Designing a minibinder against a nuclear transport factor 2 family protein

The target was a nuclear transport factor 2 family protein from Chloroflexota. The site lay across several of its strands, a largely hydrophobic surface with charged edges, and extended onto neighboring loops and a helix.

Target sequence: MNEETGVQVVQDLYMAFGRGDLPAILAVLDEEVDWFFNGRSTDIPYAGHYYGHEQMMGFFATVATTCNVLAFGPHEILACGEHVVSMGSERVQVKATGCVFETEWLHLFTIRGDKIVRLREYYDTAAMAKAFRQFQQMPHE

Starting binder, 80 residues: MRRELTAEEREEAEERIALMRALDEFRDFNRLLLEPYKNGDMTREEVEKLMAHAIKLYPPYADELKGIVDDFMKRLREID

Predicted starting complex, target first:
């Protein structure tokens, strides 16, 4: 599998996510995918480790039930051997608090064959955790 | 610690722990880039762009991230 295929797999993932197309998302994930969304699940409901397609369905269901994803996408995607690094941003509304927050993120994918076998995401987990708690502490503007 | 922390103290401690985990993951991320860089799969400009982006992920902790970035960039110069 060459680097162009790895980038295409990652682009296909993002396009499927943007459509809410769970079967297309799973189609690019290895059956034993190792997915870590940084943070604690007590702070950010969909944070933590997810292994394989069944748990990944749980991840995406939790995102959909807790958030409105208002904008999401990469600004740049870099092929690095068997890895793909994506840099991008998102704008998300937390349903429970109504808080809208924006963040930049970094995704490190590992590709084997035509499948994603591993993801690690880096972003400001403290800011995201605050967005899920906003109603309990209302700051002065 | 046997005394109970205030809610604010607990939140600050949890945020610090989460930051330390993110920094550890970032160090691991940097190590994964060394082999592609040595093999020519990633250019120095691409690495610099990633590092500039990474500093923006955690503005309150920019000094910690700068330290990690500086160490990594020294390793890249040794490869060059």
């Amino acid at each position: 599998m060459n680097e162009e295929t790895g980038v295409q797999v990652v682009q296909d993932l993002y396009m499927a996510f943007g459509r809410g197309d769970l079967p297309a998302i799973l189609a690019v994930l290895d059956e034993e995918v190792d997915w870590f969304f940084n943070g604690r699940s007590t702070d950010i409901p969909y944070a933590g480790h997810y292994y394989g397609h069944e748990q990944m369905m749980g991840f995406f269901a939790t995102v959909a039930t807790t958030c409105n994803v208002l904008a999401f996408g990469p600004h740049e995607i870099l092929a690095c051997g068997e890895h793909v690094v994506s840099m991008g941003s998102e704008r998300v509304q937390v349903k429970a608090t109504g808080c809208v927050f924006e963040t930049e993120w970094l995704h490190l994918f590992t590709i084997r064959g035509d499948k994603i076998v591993r993801l690690r995401e880096y972003y400001d987990t403290a800011a995201m955790a605050k967005a899920f708690r906003q109603f309990q502490q209302m700051p002065h503007e | 610690m046997r005394r109970e922390l205030t809610a604010e103290e607990r939140e600050e401690a949890e945020e610090r722990i989460a930051l330390m985990r993110a920094l550890d993951e970032f160090r691991d991320f940097n190590r994964l880039l060394l082999e592609p860089y040595k093999n020519g799969d990633m250019t120095r400009e691409e690495v610099e762009k990633l590092m500039a982006h990474a500093i923006k992920l955690y503005p309150p902790y920019a000094d910690e991230l700068k330290g990690i970035v500086d160490d990594f960039m020294k390793r890249l110069r040794e490869i060059d």

All structures and outcomes here were computed from a structural model, so they are plausible but have not been confirmed by measurement.

The binder met the target through two helices and nearby loops. Its Phe29, Leu50, His53 and Leu57 covered a patch that included the target's Val85, Met87, Leu106 and Tyr122. Each round mutated the working design, meaning the best one so far, and was judged against it.

Round 1. F29Y/M42H/K56H/L57Q was predicted to be severely damaging, and no reliable pose emerged. Binder Phe29 had rested on target Val85, Leu106 and Tyr122, Met42 on Cys80, and Leu57 on Glu104, Trp105 and Tyr122, while Lys56 paired with Glu104. Added polarity probably suited this surface poorly, though no single mutation could be blamed.

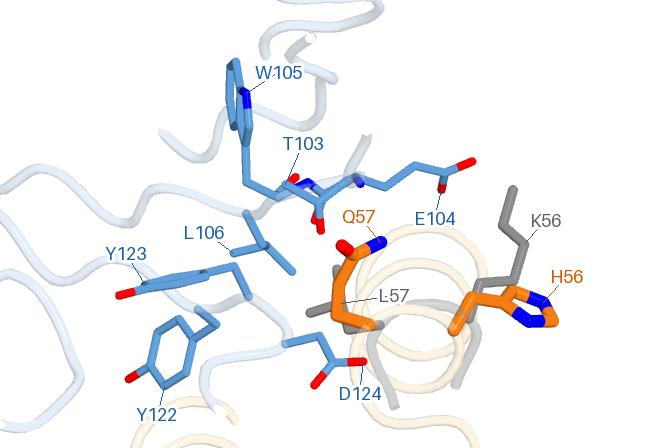
L57Q and K56H near target Glu104, Trp105 and Tyr122, overlaid on the earlier pose, with old side chains gray, new ones orange and target residues blue. Dashes in these pictures mark polar contacts in a single prediction; the text goes by what most predictions agree on, which may be fewer bonds.

Round 2. With E15R/E25Q, predicted affinity fell. In helix 1, binder Glu15 had touched target Ala126, and Glu25 had made packing contact and a backbone hydrogen bond with target Tyr122. The variant's placement was uncertain, leaving the cause unclear.

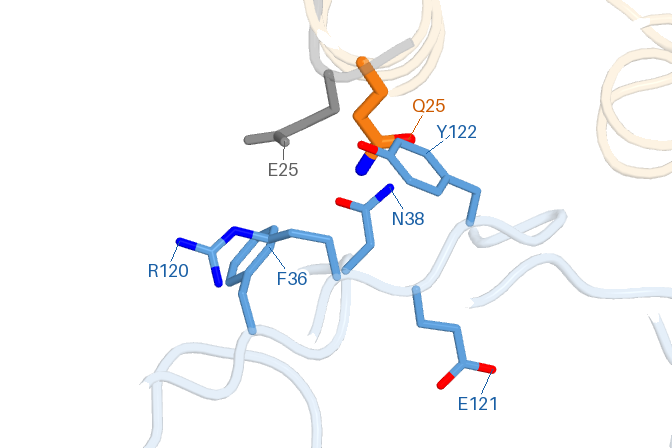
E25Q on the earlier pose, beside target Asn38, Arg120 and Tyr122.

Round 3. F26K was computed to be highly unfavorable and gave no dependable pose. Binder Phe26 had only grazed target Tyr122, so its ring may have mattered more for supporting helix 1 within the binder, a job that suits charged lysine poorly.

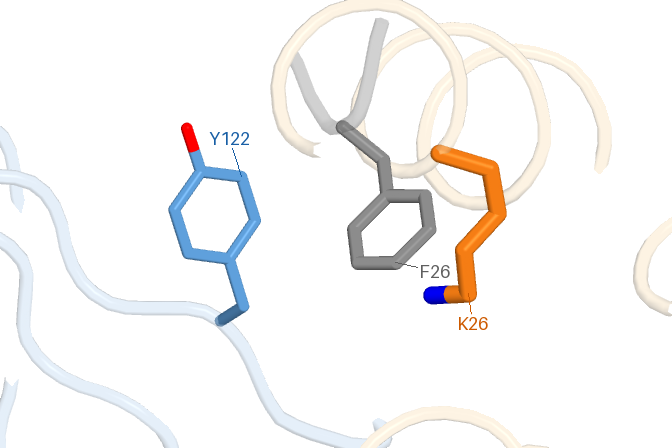
F26K on the earlier pose, with target Tyr122.

Round 4. Predicted affinity fell steeply with A22N/P36L. Binder Ala22 had lightly brushed target Asn38 and Tyr122, and Pro36, late in helix 1, had leaned on target Cys80. Without a trustworthy pose, these modest contacts did not explain the loss.

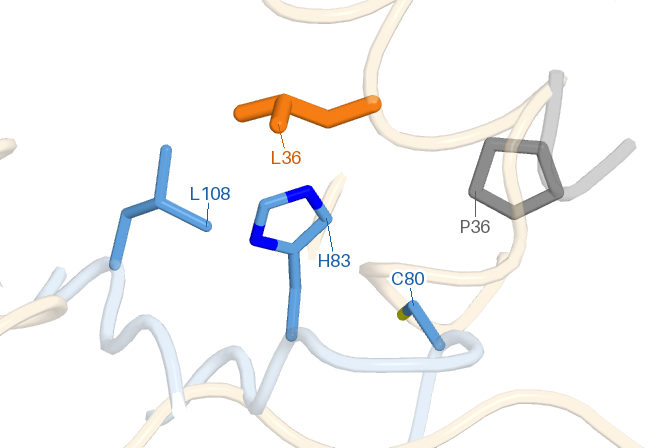
P36L on the earlier pose, near target Cys80, His83 and Leu108.

Round 5. K49L was predicted to be damaging, and the binding geometry became uncertain. Binder Lys49, in helix 2, had formed a salt bridge with target Glu76. Leucine cannot pair with a carboxylate, which likely accounted for the cost.

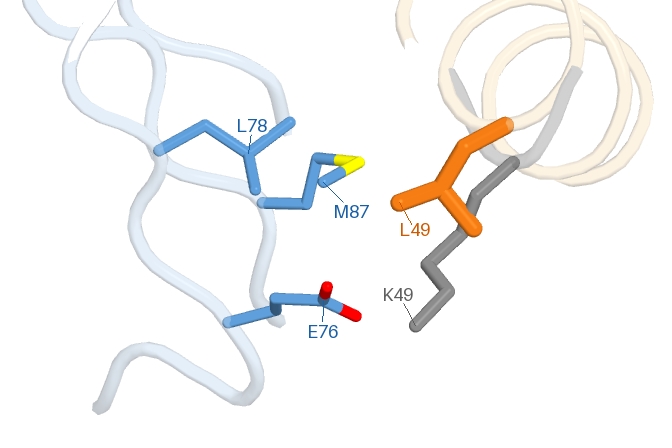
K49L with target Glu76, Leu78 and Met87.

Round 6. Predicted affinity rose with H53F, which entered the working design. Binder His53 had hydrogen-bonded to target Glu104 and the Trp105 backbone. Phenylalanine gave up those bonds but kept the packing against Met87, Glu104 and Leu106 and extended it to Trp105. A larger, more hydrophobic ring apparently repaid the loss.

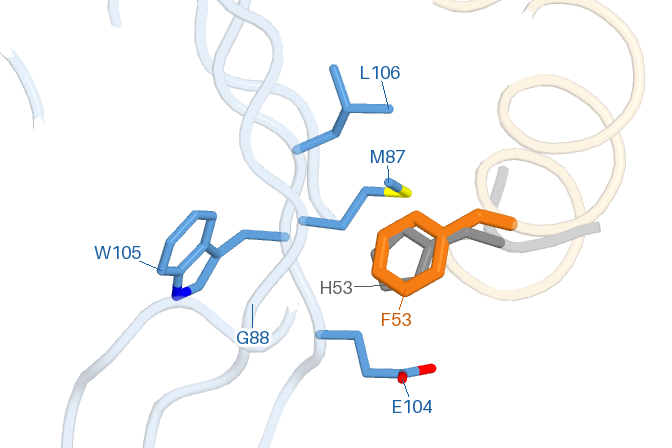
H53F among target Met87, Glu104, Trp105 and Leu106.

Round 7. D41E/L50E was computed to be very unfavorable, with no credible pose. Binder Asp41 had lain against target Cys80 and Gly81, and Leu50 against Leu78, Val85 and Met87. Burying a carboxylate among those hydrophobic side chains was the likelier problem, although it was not tested alone.

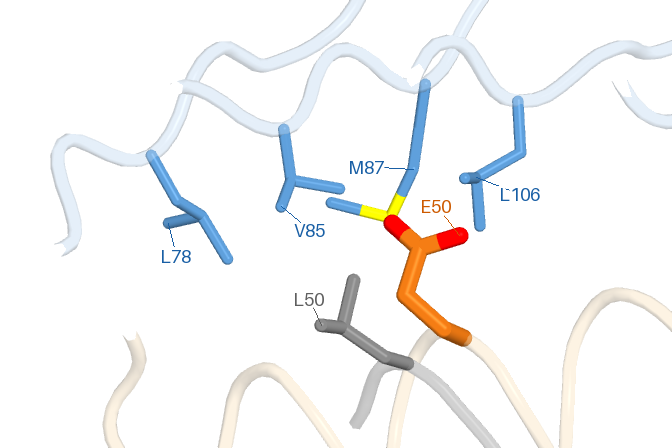
L50E on the earlier pose, facing target Leu78, Val85 and Met87.

Round 8. D41N lowered predicted affinity. In the binder loop between the helices, asparagine touched target Cys80 and Gly81 just as aspartate had, so the contacts offered no explanation.

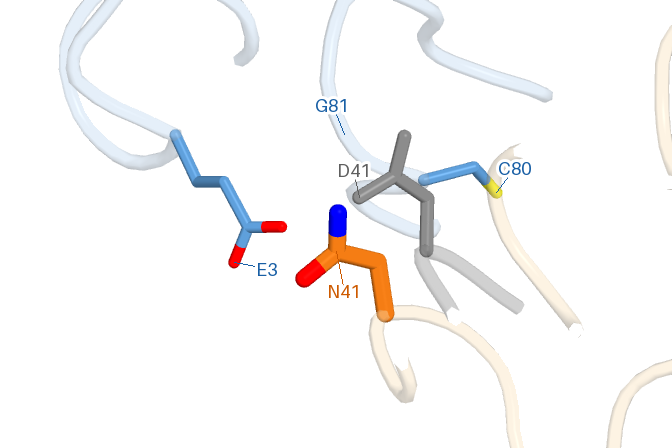
D41N near target Glu3, Cys80 and Gly81.

Round 9. D28Y was computed to be unfavorable. Binder Asp28, in helix 1, had hydrogen-bonded to target Tyr122, whereas the new ring lay against target Arg120. A small acidic acceptor seemed the better match for these polar neighbors, though contacts elsewhere changed too.

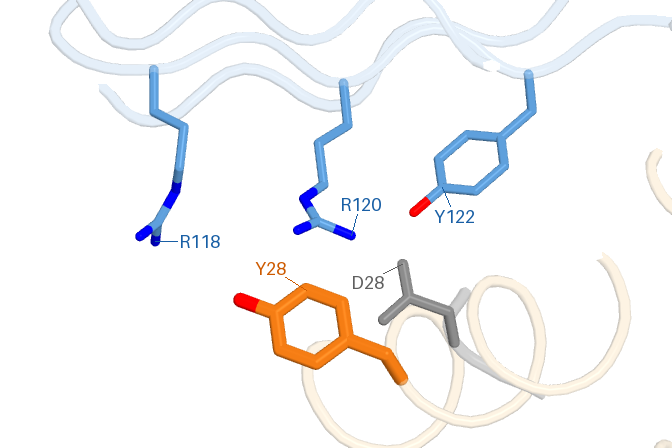
D28Y with target Arg118, Arg120 and Tyr122.

Round 10. L57K was predicted to be damaging. Binder Leu57 had contacted target Glu104, Trp105 and Tyr122 and shared a backbone hydrogen bond with Asp124. Lysine met only Trp105 and Leu106 in a shifted pose, suggesting that a long, charged side chain fitted this spot badly.

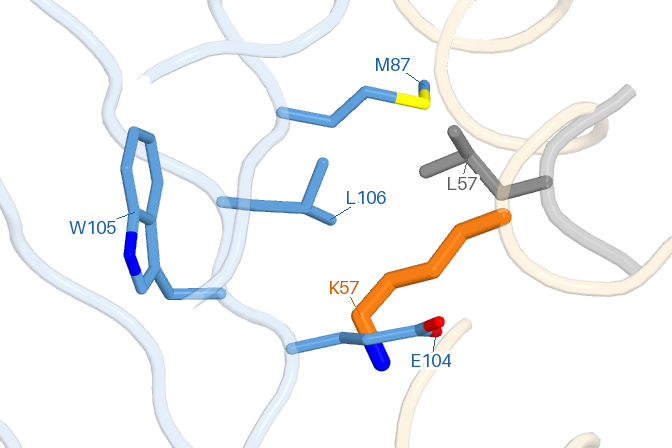
L57K near target Glu104, Trp105 and Leu106, with the old binder overlaid on the new pose.

Round 11. F53Y/P60S was predicted to be advantageous, and both mutations were kept. Binder Tyr53 preserved the ring's packing and added hydrogen bonds to target Glu104 and the backbone of Gly88 and Trp105. Binder Pro60 had skimmed target Asp124, while serine made no lasting contact. The tyrosine hydroxyl plausibly helped, but an effect of serine on the loop could not be excluded.

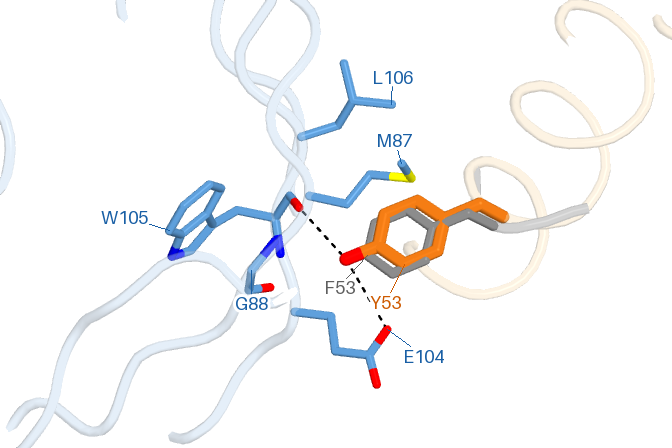
F53Y with target Met87, Gly88, Glu104 and Trp105.

Round 12. P36F/K56R was predicted to be tolerated, without gain, and was not adopted. Binder Phe36 kept proline's contact with target His83 and also reached Leu108. Binder Lys56 by now had no steady partner, and arginine scarcely reached target Glu104.

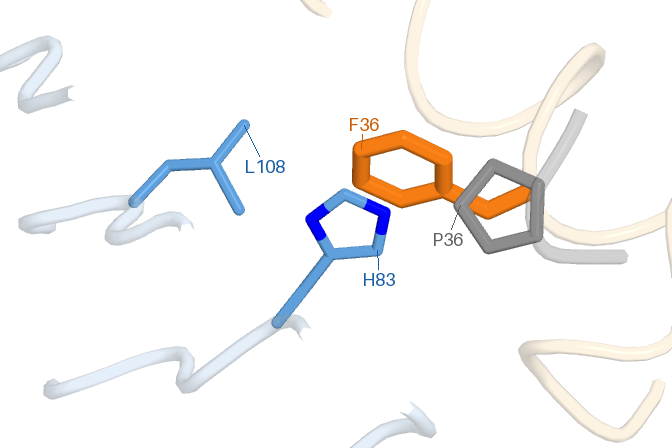
P36F beside target His83 and Leu108.

Round 13. Y61F left predicted affinity about level, so the working design stood. Tyr61, in a binder loop, had touched target Ala126. Phenylalanine let that contact go, which suggested it contributed little.

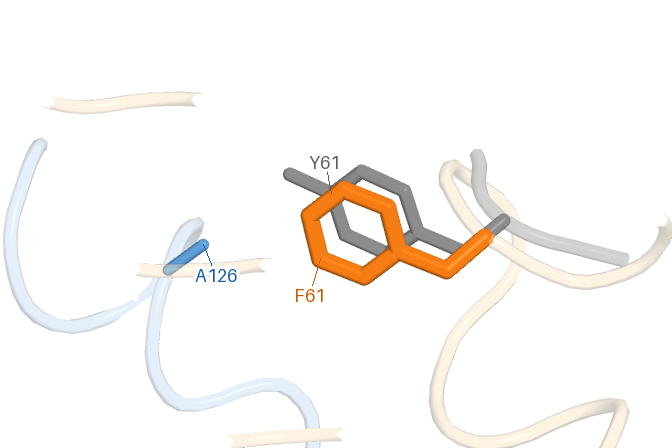
Y61F with target Ala126.

Round 14. A18F/E25Q/L32H/L57V was computed to be favorable and became the working design. Binder Phe18 extended alanine's contact with target Ala126 to Asp43 and Ala129. Gln25 stayed on target Asn38 but lost glutamate's hydrogen bond to Thr125. His32 remained on target Leu108, trading contact with Arg120 for a hydrogen bond to Arg118. Val57 retained target Glu104 and Trp105 and exchanged Tyr122 for Leu106 and Tyr123. Broader nonpolar packing may have helped, but the credit belonged to the whole set.

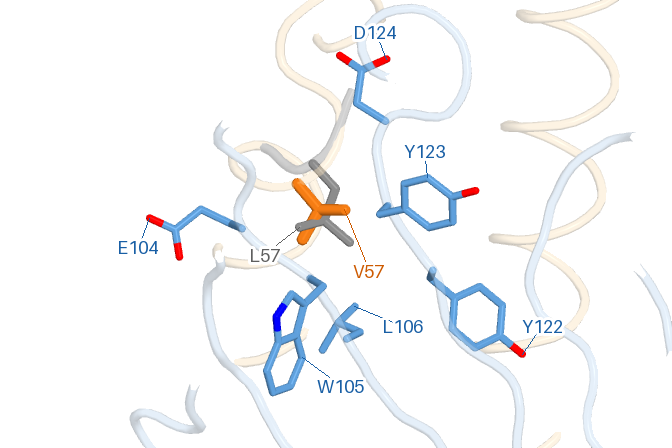
L57V among target Glu104, Trp105, Leu106 and Tyr123.

Round 15. With Q25V/A54R, predicted affinity fell sharply. Binder Gln25 had rested on target Asn38, and Ala54 had just reached target Leu106. The variant took a different pose in which neither position held a contact, perhaps because arginine found no room where alanine had been.

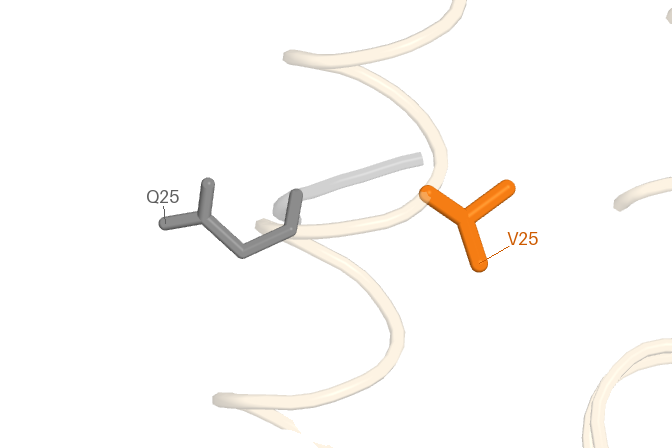
Q25V with the old binder overlaid on the new pose and no target residue close enough to draw.

Round 16. F29Y/Y53H/Y58K/S60L was predicted to be strongly damaging and could not be placed reliably. It altered three aromatic contacts at once: binder Phe29 on target Val85, Leu106 and Tyr122, Tyr53 on Met87, Glu104 and Leu106, and Tyr58 on Tyr122 and Tyr123. These probably mattered more than binder Ser60, which hardly met the target.

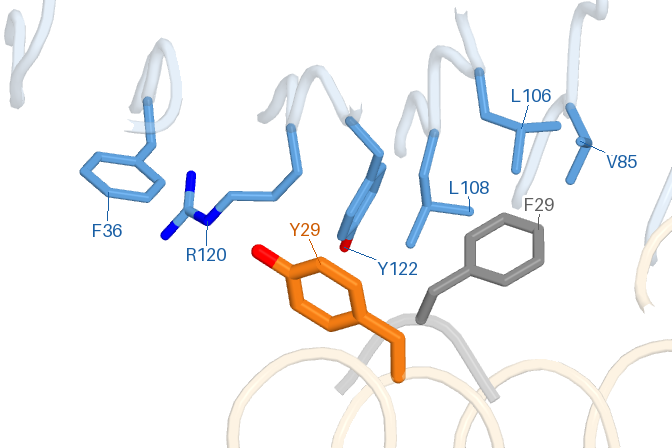
F29Y on the earlier pose, near target Val85, Leu106 and Tyr122.

Round 17. D28F/F29K/E46F/A54G brought a large fall in predicted affinity and no convincing pose. It removed binder Asp28's hydrogen-bonding group and put a charge where Phe29 had faced hydrophobic target residues. It also replaced Glu46, which had touched target Leu78, and added a helix-weakening glycine. Any of these could have contributed.

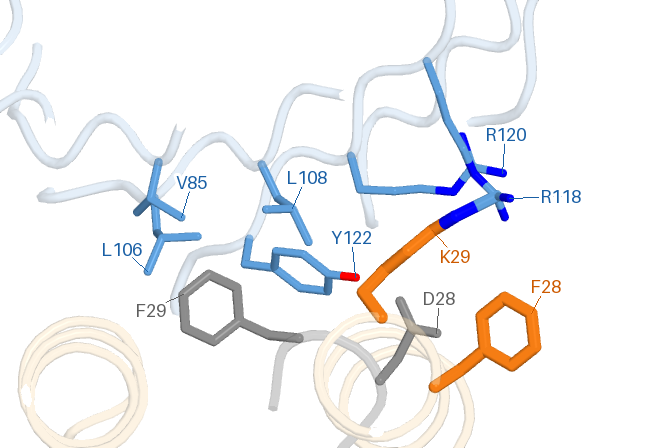
F29K and D28F with target Val85, Leu106, Arg120 and Tyr122.

Round 18. P36F, this time alone, was predicted to be advantageous and was carried forward. Proline had only brushed target Cys80 and His83, whereas phenylalanine packed against both and Leu108. Binder Met42 also gained target Leu78 and Val85, although Tyr53 lost its bond to the target's Trp105 backbone. The contrast with round 12 could reflect the absence of K56R or the mutations adopted since.

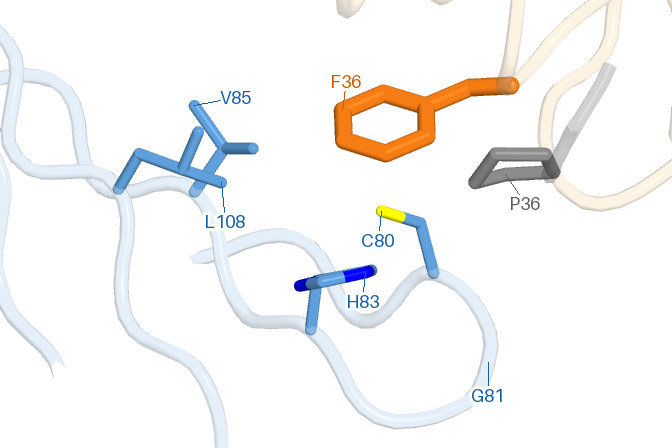
P36F with target Cys80, His83, Val85 and Leu108.

Round 19. E14K/R21N was computed to be roughly neutral and was not kept. Binder position 14 lost its salt bridge with target Arg40 but also its like-charge proximity to Asp43. Position 21 exchanged a like-charge contact with Arg40 for a hydrogen bond to target Thr125. Gains and losses may have cancelled.

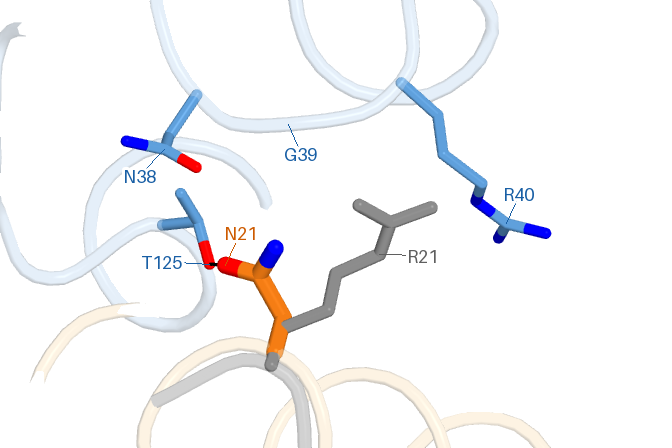
R21N near target Asn38, Arg40 and Thr125.

The best design came from round 18 and carried A18F/E25Q/L32H/P36F/H53Y/L57V/P60S. It was computed to be far more favorable than the start, with a confidently modelled interface.

Final sequence: MRRELTAEEREEAEERIFLMRALDQFRDFNRHLLEFYKNGDMTREEVEKLMAYAIKVYPSYADELKGIVDDFMKRLREID

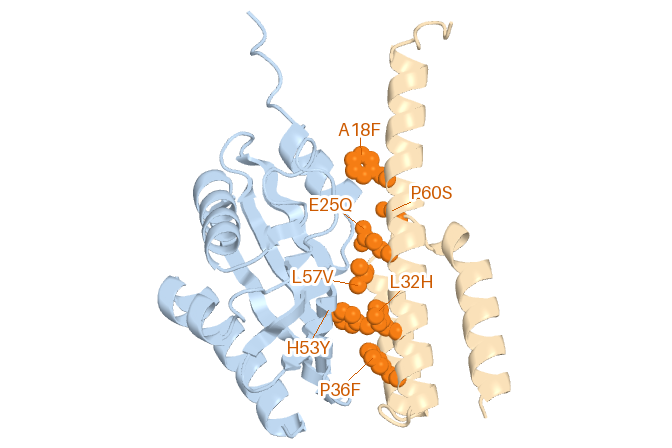
The final complex, with the target pale blue, the binder pale orange and side chains that differ from the start as orange spheres.

The predictions favored a hydrophobic center, with binder Phe29 and Leu50 covering target Leu78, Val85, Met87, Leu106 and Tyr122. Beside it, they favored a six-membered aromatic ring at binder position 53, where tyrosine could also bond to target Glu104 and the Gly88 backbone, and a nonpolar leucine or valine at 57. Binder Phe36 widened the interface toward target Cys80, His83 and Leu108. Phe18, tested only within a set, did so toward target Ala126 and Ala129.

At the rim, the predictions favored complementary polar groups: binder Asp28 for target Arg120 and Tyr122, and binder Lys49 for target Glu76. They also favored keeping binder Phe26 and Asp41, despite their modest contacts. They disfavored replacing the rim charges at 28 and 49 with hydrophobic groups, placing lysine at 26 or 57 and, on the weaker evidence of combined mutations, introducing charge at 29, 50 or 54.